Side-chain variants of a minibinder against competence protein ComK

The surface covered on the target, competence protein ComK from Sporosarcina, consisted mainly of a long helix, largely hydrophobic along its first half and polar or charged along its second. Neighbouring loops and strands added several basic side chains. The binder, a chain of 73 residues, lay across this surface with two helices and the loop between them. All structures and effects on binding were computed rather than measured, and they may be mistaken.

Target sequence: MVNQQNLSSYIVTFHTFALLHGQHSNPYYTKVVENDRTFIVEKTPLEIMKDSCAHYRTNFDSIITSSKNDLKNRPKPPIMLTHLNNRPLLFFPLLSPTLHKNSWVAYHAVKDTHQCEDGVAVVLKNDTHMPLDTSLATVYRQMALSHILSQRFDNAQEELRSSYYMIMEPKNSDAPIS

Starting binder sequence: SEERREYMRSAIARSEDFIVKLAAYIAEQRAERAANGISDDEGEDDEDSPVQWQKALDELSSDFDDRKAFAAQ

Here is the predicted structure of the unmutated complex.
Amino acid sequence: MVNQQNLSSYIVTFHTFALLHGQHSNPYYTKVVENDRTFIVEKTPLEIMKDSCAHYRTNFDSIITSSKNDLKNRPKPPIMLTHLNNRPLLFFPLLSPTLHKNSWVAYHAVKDTHQCEDGVAVVLKNDTHMPLDTSLATVYRQMALSHILSQRFDNAQEELRSSYYMIMEPKNSDAPIS
Amino acid sequence: SEERREYMRSAIARSEDFIVKLAAYIAEQRAERAANGISDDEGEDDEDSPVQWQKALDELSSDFDDRKAFAAQ
């Protein structure tokens, strides 16, 4: 009827808008916000993110290091787990990514931010408003870092694409389709 | 592909909108600090300072110009 079972594991996708840390006395749970539903997973946000990194054939610590290299060693960097046709699966933390009380917000999910009575809220892609336990300054900072990381990725991809055509299709204007 | 080009145009438009919003936010914060007698240089090592926000804005704007140049090719 109304009693839903908690999930024992979860992998982030483009459906994922946020991984909110457990509040109150429930530090081992994550409230997962997706486009169409919200539910509880019996893992911490960090555990979910590590499992997700492994699923996408990478490693959380390596991705953190890569993000810092791209962001002048700034703390609390966003991470890009993978991409689909340049569209980044990119999440930014609200606190240090290794802290138990950290939450993650999906870069693709945020349309806007605004000050509210007791803090900040983000306007999500589905037009819902999600309050966050942080400041407007923090959300602007993390969005700026996410934009920088995404742009650097896009620019690197364009350079790589250009090199491919120089070598593989250099002097022939008749490029085949598929 | 055309799908990739559509993404790139959308991503550029999204970043442009954010750059405008961030610049306005920084200007607001500087005005508020000036009204309270706080200079830009006070607490410059604080990650929530106008100096740090301006550094991020400059970085974003520089990379944005490169992205526009690549998209125009």
């Amino acid at each position: 009827m109304v009693n839903q079972q908690n999930l024992s594991s979860y992998i982030v996708t483009f459906h994922t808008f946020a991984l909110l840390h457990g509040q109150h006395s429930n530090p081992y749970y994550t409230k997962v916000v997706e486009n169409d539903r919200t539910f509880i997973v019996e893992k911490t946000p960090l555990e979910i993110m590590k499992d997700s990194c492994a699923h996408y054939r990478t490693n959380f610590d390596s991705i953190i290091t890569s993000s810092k290299n791209d962001l002048k060693n700034r703390p609390k960097p966003p991470i890009m787990l993978t991409h689909l046709n340049n569209r980044p699966l990119l999440f930014f933390p609200l606190l240090s990514p290794t802290l138990h009380k950290n939450s993650w917000v999906a870069y693709h999910a945020v349309k806007d931010t605004h000050q509210c009575e007791d803090g900040v809220a983000v306007v999500l892609k589905n037009d819902t408003h999600m309050p966050l336990d942080t400041s407007l300054a923090t959300v602007y900072r993390q969005m700026a870092l996410s934009h920088i990381l995404s742009q650097r990725f896009d620019n690197a991809q364009e350079e790589l694409r250009s090199s491919y055509y120089m070598i593989m299709e250099p002097k022939n204007s008749d490029a085949p389709i598929s | 592909s055309e799908e990739r080009r559509e993404y790139m145009r959308s991503a550029i438009a999204r970043s442009e909108d954010f750059i405008v919003k961030l610049a306005a936010y920084i200007a607001e914060q500087r005005a508020e600090r000036a009204a309270n007698g706080i200079s830009d240089d006070e607490g410059e090592d604080d990650e929530d300072s106008p100096v740090q926000w301006q550094k991020a804005l400059d970085e974003l704007s520089s990379d944005f110009d490169d992205r526009k140049a690549f998209a125009a090719q």

Each step made swaps in the reference, meaning the best design up to that point, and was judged against it. Residues mentioned with numbers up to 70 belong to the binder, and all higher numbers to the target.

In the first step, the binder with phenylalanine in place of Tyr7 and methionine in place of Ser15 was predicted to bind far less avidly than the starting design. Lacking the hydroxyl, Phe7 made no hydrogen bond to the target's Asn86 backbone and rested only on Arg87. Met15 traded a hydrogen bond to His147 for packing against His147 and Gln151. Either lost bond may have mattered.

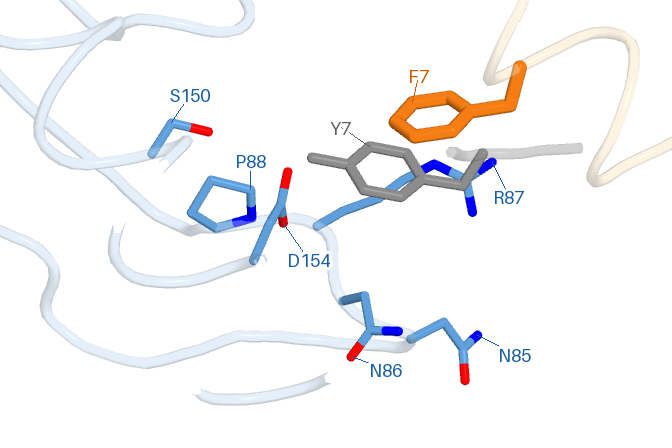
Phenylalanine in place of Tyr7 near target Asn86 and Arg87, with the old side chain gray, the new one orange and target residues blue. Here and below, any dashes link polar atoms that lie close in one sampled model; the text goes by what most predictions agree on, which may be fewer bonds.

With alanine in place of Arg4 and methionine in place of Arg67, the modelled complex was much less tight than that of the reference. The arginines had formed salt bridges with the target's Glu158 and Asp154, respectively. The variant could not be placed reliably, so any role for the missing charges remained an inference.

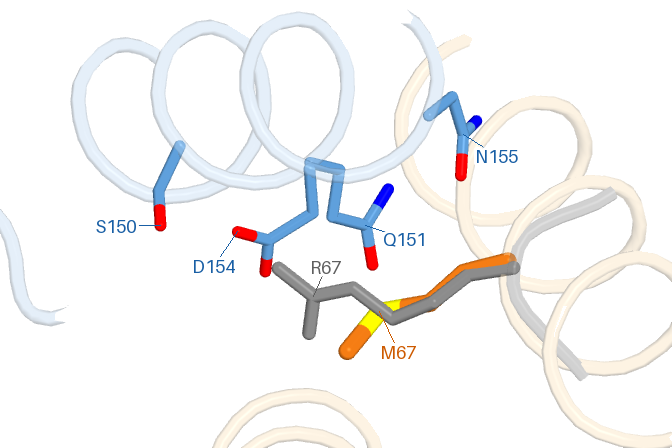
Methionine in place of Arg67, laid onto the reference pose beside target Gln151 and Asp154.

Histidine in place of Tyr25 and valine in place of Leu60 made predicted binding deteriorate sharply. Tyr25 had covered the target's Leu136, Ala137 and Tyr140, and Leu60 had lain against His147, Ile148 and Gln151. Smaller side chains may have filled these patches poorly, but no dependable pose emerged to show it.

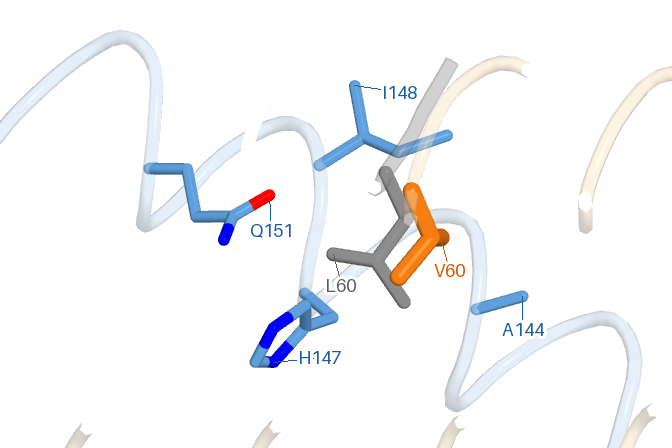
Valine in place of Leu60, with target Ala144, His147, Ile148 and Gln151.

Putting phenylalanine in place of Tyr7 and methionine in place of Arg67 greatly reduced computed affinity. Position 7 again lost its hold on the target's Asn86, while Met67 kept Gln151 but gave up Asp154. A new salt bridge from the binder's Arg4 to Asp154 apparently did not compensate.

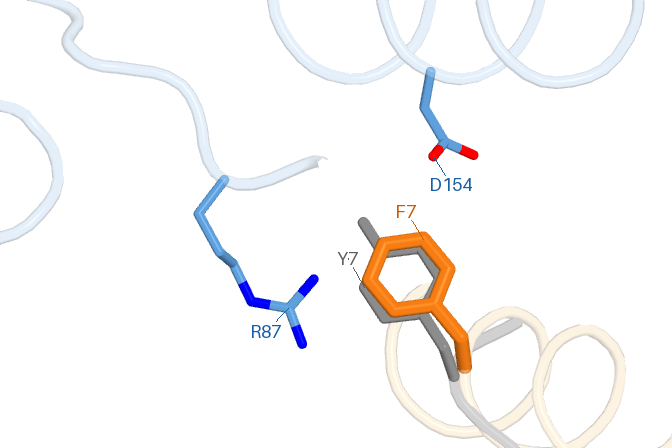
Phenylalanine in place of Tyr7 near target Arg87 and Asp154, with the old binder laid onto the new pose.

A binder carrying asparagine in place of Lys21 and valine in place of Arg67 was expected to bind much less avidly than the reference. The swaps removed the partners of two widely separated target aspartates, Asp112 and Asp154. The variant's placement was too uncertain for new contacts to be described.

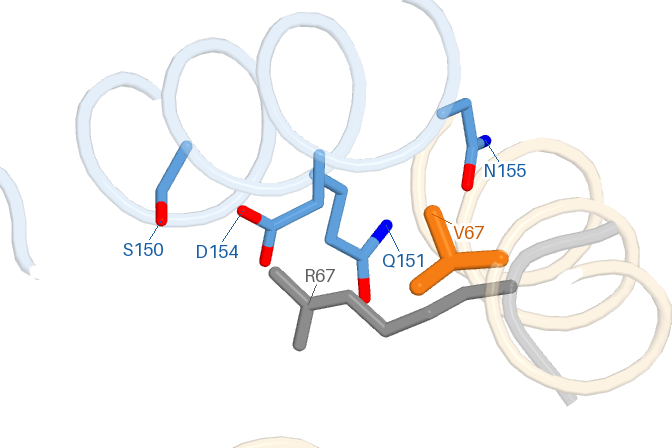
Valine in place of Arg67, laid onto the reference pose near target Gln151, Asp154 and Asn155.

The complex with methionine in place of Glu47 and phenylalanine in place of Leu60 was predicted to be far looser. Glu47 had paired with the target's Lys76 and Arg141, whereas the uncharged methionine lay against Lys72 and Arg74. Phe60 lacked the leucine's contact with Ile148, and the whole binder shifted, which could have reflected lost charge, added bulk or both.

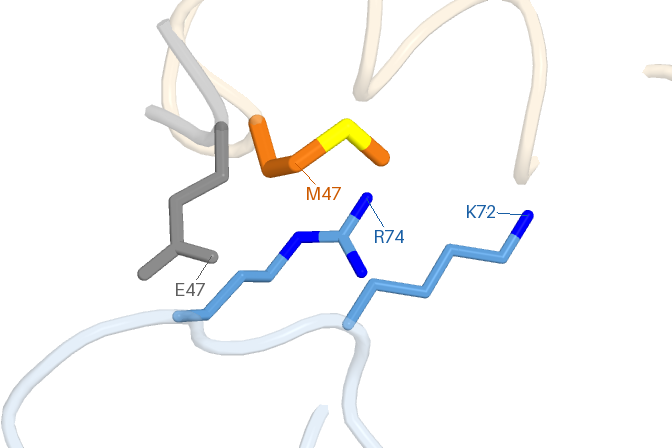
Methionine in place of Glu47 beside target Lys72 and Arg74, with the old binder laid onto the new pose.

With leucine in place of Glu3 and isoleucine in place of Ala56, predicted binding improved, and this variant replaced the starting design as the reference. Leu3 surrendered a salt bridge to the target's Arg87 and only grazed Asn85. Ala56 had brushed Arg74 and Ile148; isoleucine also reached Arg141 and Ala144, though just as lightly. The binder's Trp53 gained packing against Tyr140 and Arg141. Better filling of this region was a plausible cause, although the swaps were not tested separately.

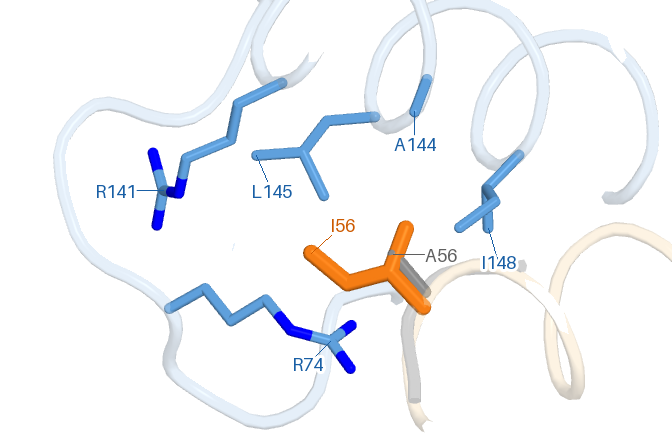
Isoleucine in place of Ala56 among target Arg74, Arg141, Ala144, Leu145 and Ile148.

Asparagine in place of Met8 together with leucine in place of Phe18 lowered modelled affinity steeply. Met8 had touched the target's Asn86 and Asp154, but asparagine found no lasting partner. Phe18 had spanned Tyr140, Met143, Ala144 and His147, of which leucine retained only Met143 and His147, suggesting that the patch suited a broad ring.

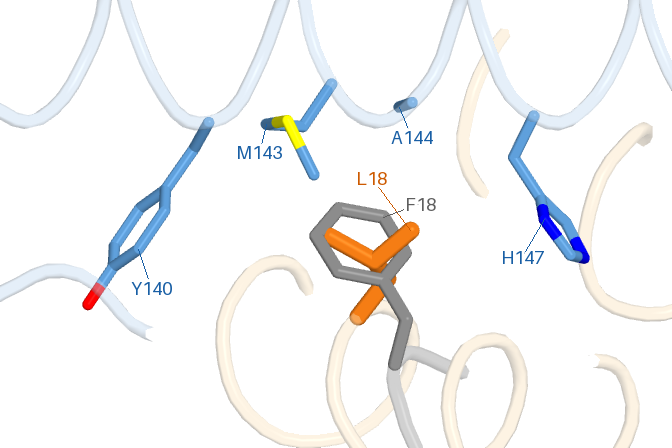
Leucine in place of Phe18, facing target Tyr140, Met143, Ala144 and His147.

The binder with asparagine in place of Phe64 and arginine in place of Asp66 was predicted to bind more avidly, and both swaps were carried forward. Asn64 kept little of the phenylalanine's contact with the target's Gln151. Where Asp66 had scarcely reached Asn155, Arg66 lay against it and formed a salt bridge with Glu159. Reversing the charge probably suited this acidic end of the target helix, though the binder's Tyr7 also gained hydrogen bonds to Asn86 and Asp154.

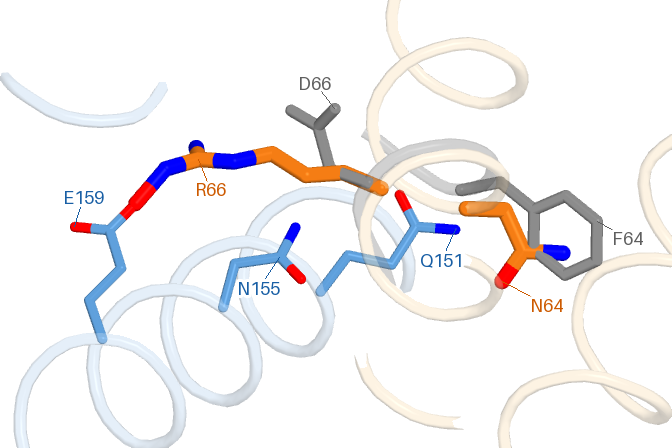
Arginine in place of Asp66 and asparagine in place of Phe64, with target Gln151, Asn155 and Glu159.

The next step put glutamate in place of Leu3 and histidine in place of Trp53, giving a tighter modelled complex that became the reference. Glu3 restored the original salt bridge to the target's Arg87. His53 let go of Tyr140, stayed against Ala137 and Arg141, and added a hydrogen bond to the Ala137 backbone, while the binder's Asp48 gained one to Thr138. Together these polar contacts may have outweighed the loss of the larger ring.

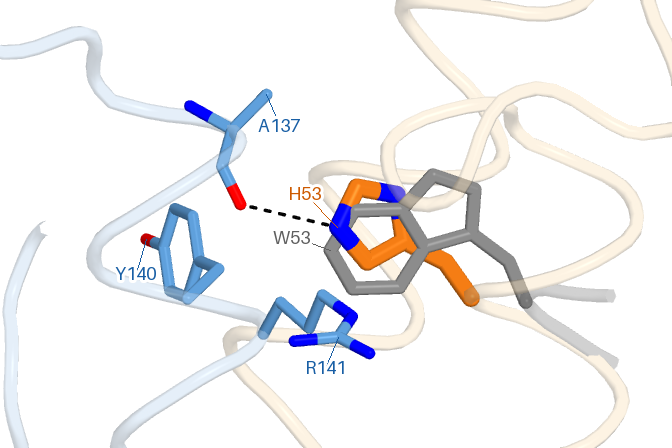
Histidine in place of Trp53 beside target Ala137, Tyr140 and Arg141.

With methionine in place of Phe18 and histidine in place of Phe70, computed binding deteriorated severely. Met18 failed to reach the target's Tyr140, as leucine had before. His53 and the other retained swaps stayed in place, but His70 made no stable contact where phenylalanine had covered Asn155, Glu158 and Glu159. Both binder helices thus lost packing at once.

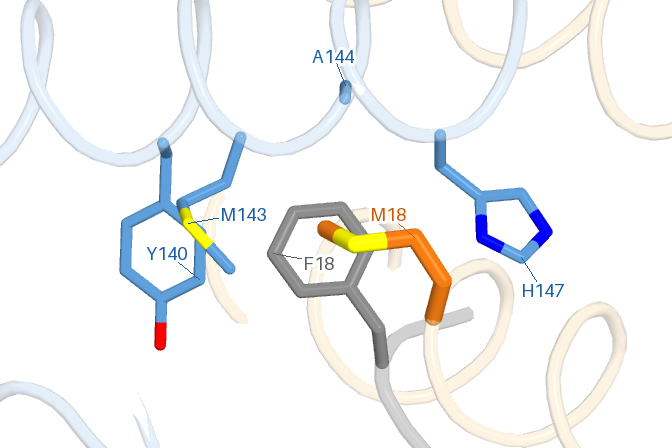
Methionine in place of Phe18, with target Tyr140, Met143, Ala144 and His147.

Introducing asparagine in place of Phe18 and valine in place of Lys21 strongly reduced predicted affinity. Asn18 hydrogen-bonded to the target's His147 but abandoned the rest of the phenylalanine's patch. Val21 touched Tyr140 and could not replace the lysine's salt bridge to Asp112. The new contacts seemed a poor exchange for broad nonpolar cover and a charge pair.

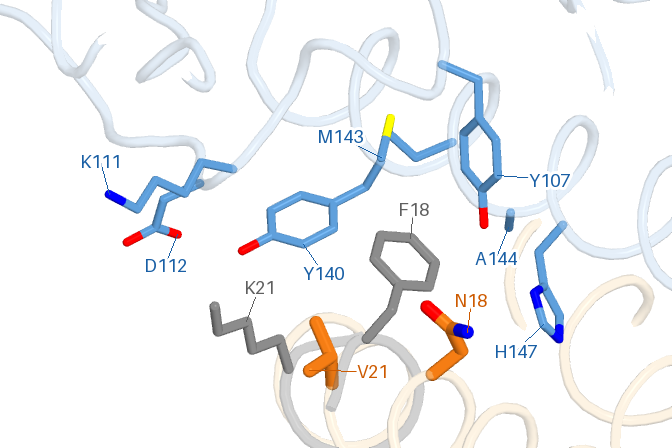
Asparagine in place of Phe18 and valine in place of Lys21, near target Asp112, Tyr140 and His147.

The binder with aspartate in place of Glu47 and threonine in place of Arg66 was expected to bind about as avidly as the reference, which was kept. Salt bridges to the target's Lys76 and Glu159 disappeared, but Asp47 still held Arg141 and Thr66 still met Asn155. Neither bridge appeared essential, perhaps because the binder's Asn64 gained a hydrogen bond to Gln151.

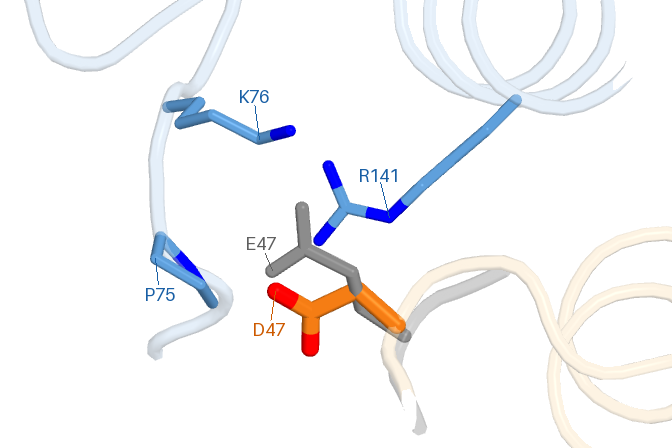
Aspartate in place of Glu47 near target Pro75, Lys76 and Arg141.

Leucine in place of Ile56 and asparagine in place of Asp63 gave a complex of roughly the same computed tightness, and neither swap was retained. Leu56 preserved contact with the target's Arg74, Ala144 and Leu145 and extended it to Arg141 and Ile148. Asn63 lost the salt bridge to Arg152 but kept Gln151 and Asn155. The effects may have been small or may have cancelled.

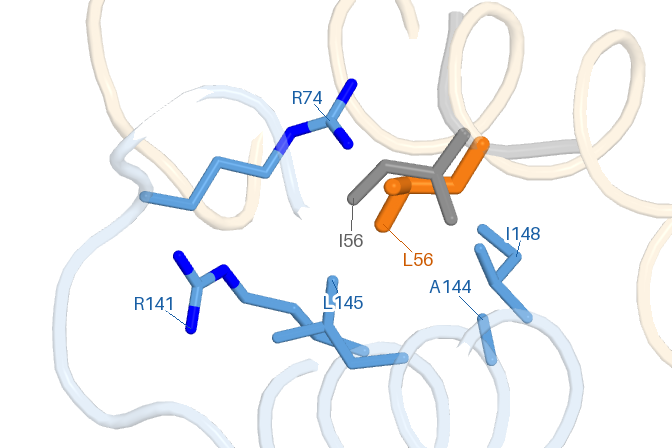
Leucine in place of Ile56 among target Arg74, Arg141, Ala144, Leu145 and Ile148.

With leucine in place of both Arg67 and Phe70, predicted binding held about steady, leaving the reference unchanged. Leu67 lay along the target's Gln151, Asp154 and Asn155 without a salt bridge, and Leu70 retained only Glu158. A positive charge at position 67 was therefore apparently dispensable here, which cautioned against blaming the earlier losses on its removal alone.

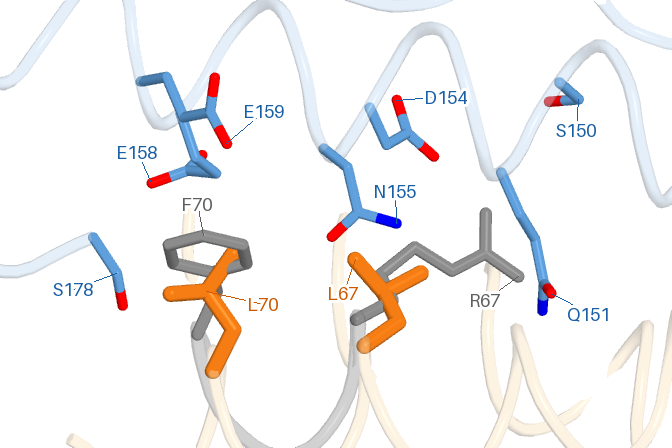
Leucines in place of Arg67 and Phe70, along target Gln151, Asp154, Asn155, Glu158 and Glu159.

Placing tyrosine in place of Arg14 and serine in place of Asp48 was essentially neutral for modelled affinity, and the reference stood. Tyrosine reproduced the arginine's hydrogen bonds to the target backbone at Tyr107 and Val110, along with its packing against Tyr107 and His147, so reach and hydrogen bonding seemed to count for more than charge. Ser48 lost the bond to Thr138 and merely skimmed Ala137.

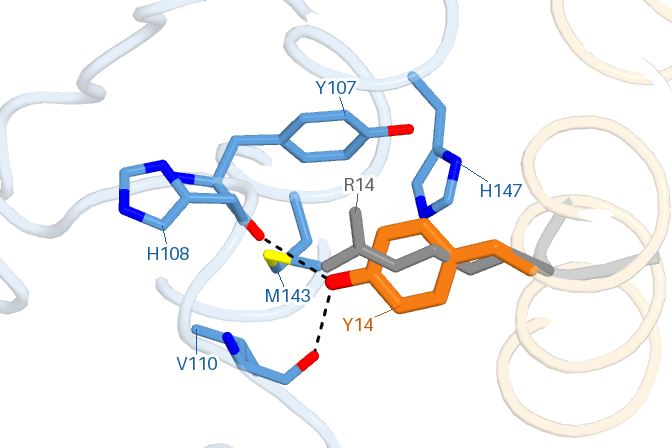
Tyrosine in place of Arg14 beside target Tyr107, Val110 and His147.

The binder with tryptophan in place of Leu60 and asparagine in place of Arg66 was predicted to bind less avidly than the reference. Trp60 still covered the target's Ala144, His147 and Ile148 and hydrogen-bonded to Gln151, but no longer packed against it. Asn66 lost the Glu159 salt bridge and most of the contact with Asn155. Since that bridge had been spared without cost earlier, the bulky ring or the reduced packing seemed likelier causes.

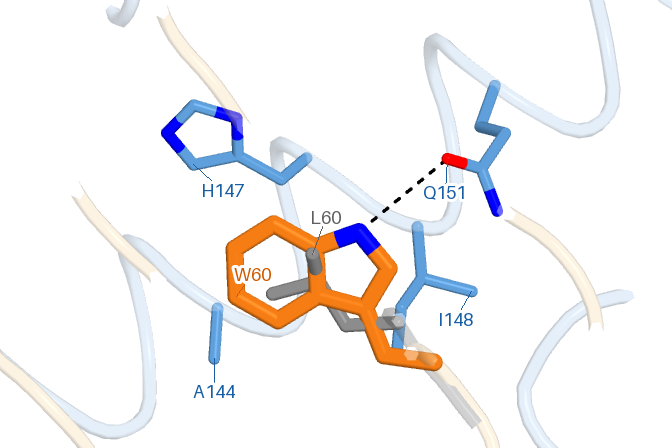
Tryptophan in place of Leu60, facing target Ala144, His147, Ile148 and Gln151.

With arginine in place of Met8 and histidine in place of Ser15, the modelled complex was less tight. Arg8 formed salt bridges with the target's Asp154 and Glu158, where methionine had simply packed, but the binder's Tyr7 lost its hold on Asp154. His15 kept the serine's hydrogen bond to His147 and lost the one to Gln151. Competition for Asp154 or crowding at position 15 may have outweighed the new charge pairs.

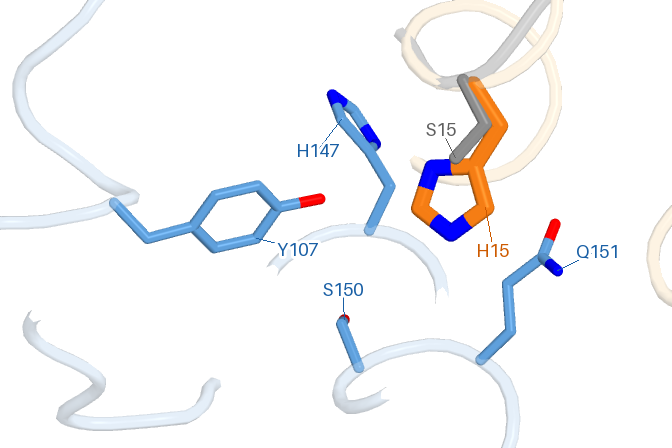
Histidine in place of Ser15 near target Tyr107, His147, Ser150 and Gln151.

The best design overall was the reference established in the tenth step. It differed from the start by His53, Ile56, Asn64 and Arg66, position 3 having returned to glutamate. Its predicted binding was far better than that of the start, and its interface was modelled with confidence.

Final binder sequence: SEERREYMRSAIARSEDFIVKLAAYIAEQRAERAANGISDDEGEDDEDSPVQHQKILDELSSDNDRRKAFAAQ

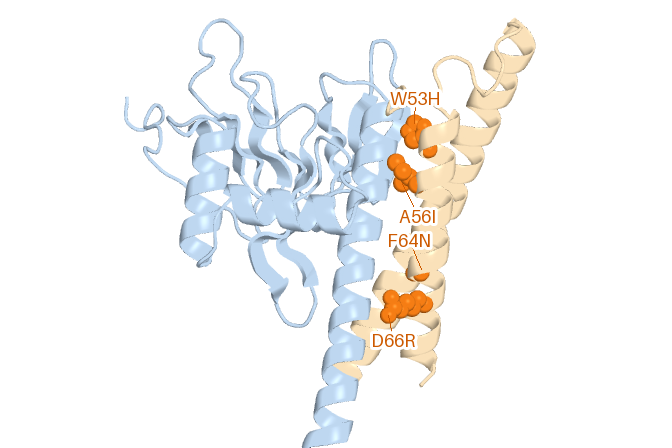
The whole final complex, with the target pale blue, the binder pale orange and side chains that differ from the start as orange spheres.

The predictions favored a binder that covered the hydrophobic half of the target helix with Phe18, Leu22 and Tyr25 from one helix, and with Leu60 and isoleucine or leucine at position 56 from the other. Around this core they favored hydrogen bonds from Tyr7, a small Ser15 and His53, with either arginine or tyrosine at position 14 reaching the target backbone. Acidic binder residues at 3, 47 and 59 faced the target's basic side chains, while Arg4, Lys21, Arg66 and Arg67 faced its acidic ones, although several individual salt bridges were dispensable where packing survived.

Because swaps came in pairs, the cautions applied to combinations. The predictions disfavored every variant that removed the ring of Phe18, the hydroxyl of Tyr7 or the charge of Lys21, enlarged Ser15, made Met8 polar, or exchanged Leu60 for a smaller or an aromatic side chain.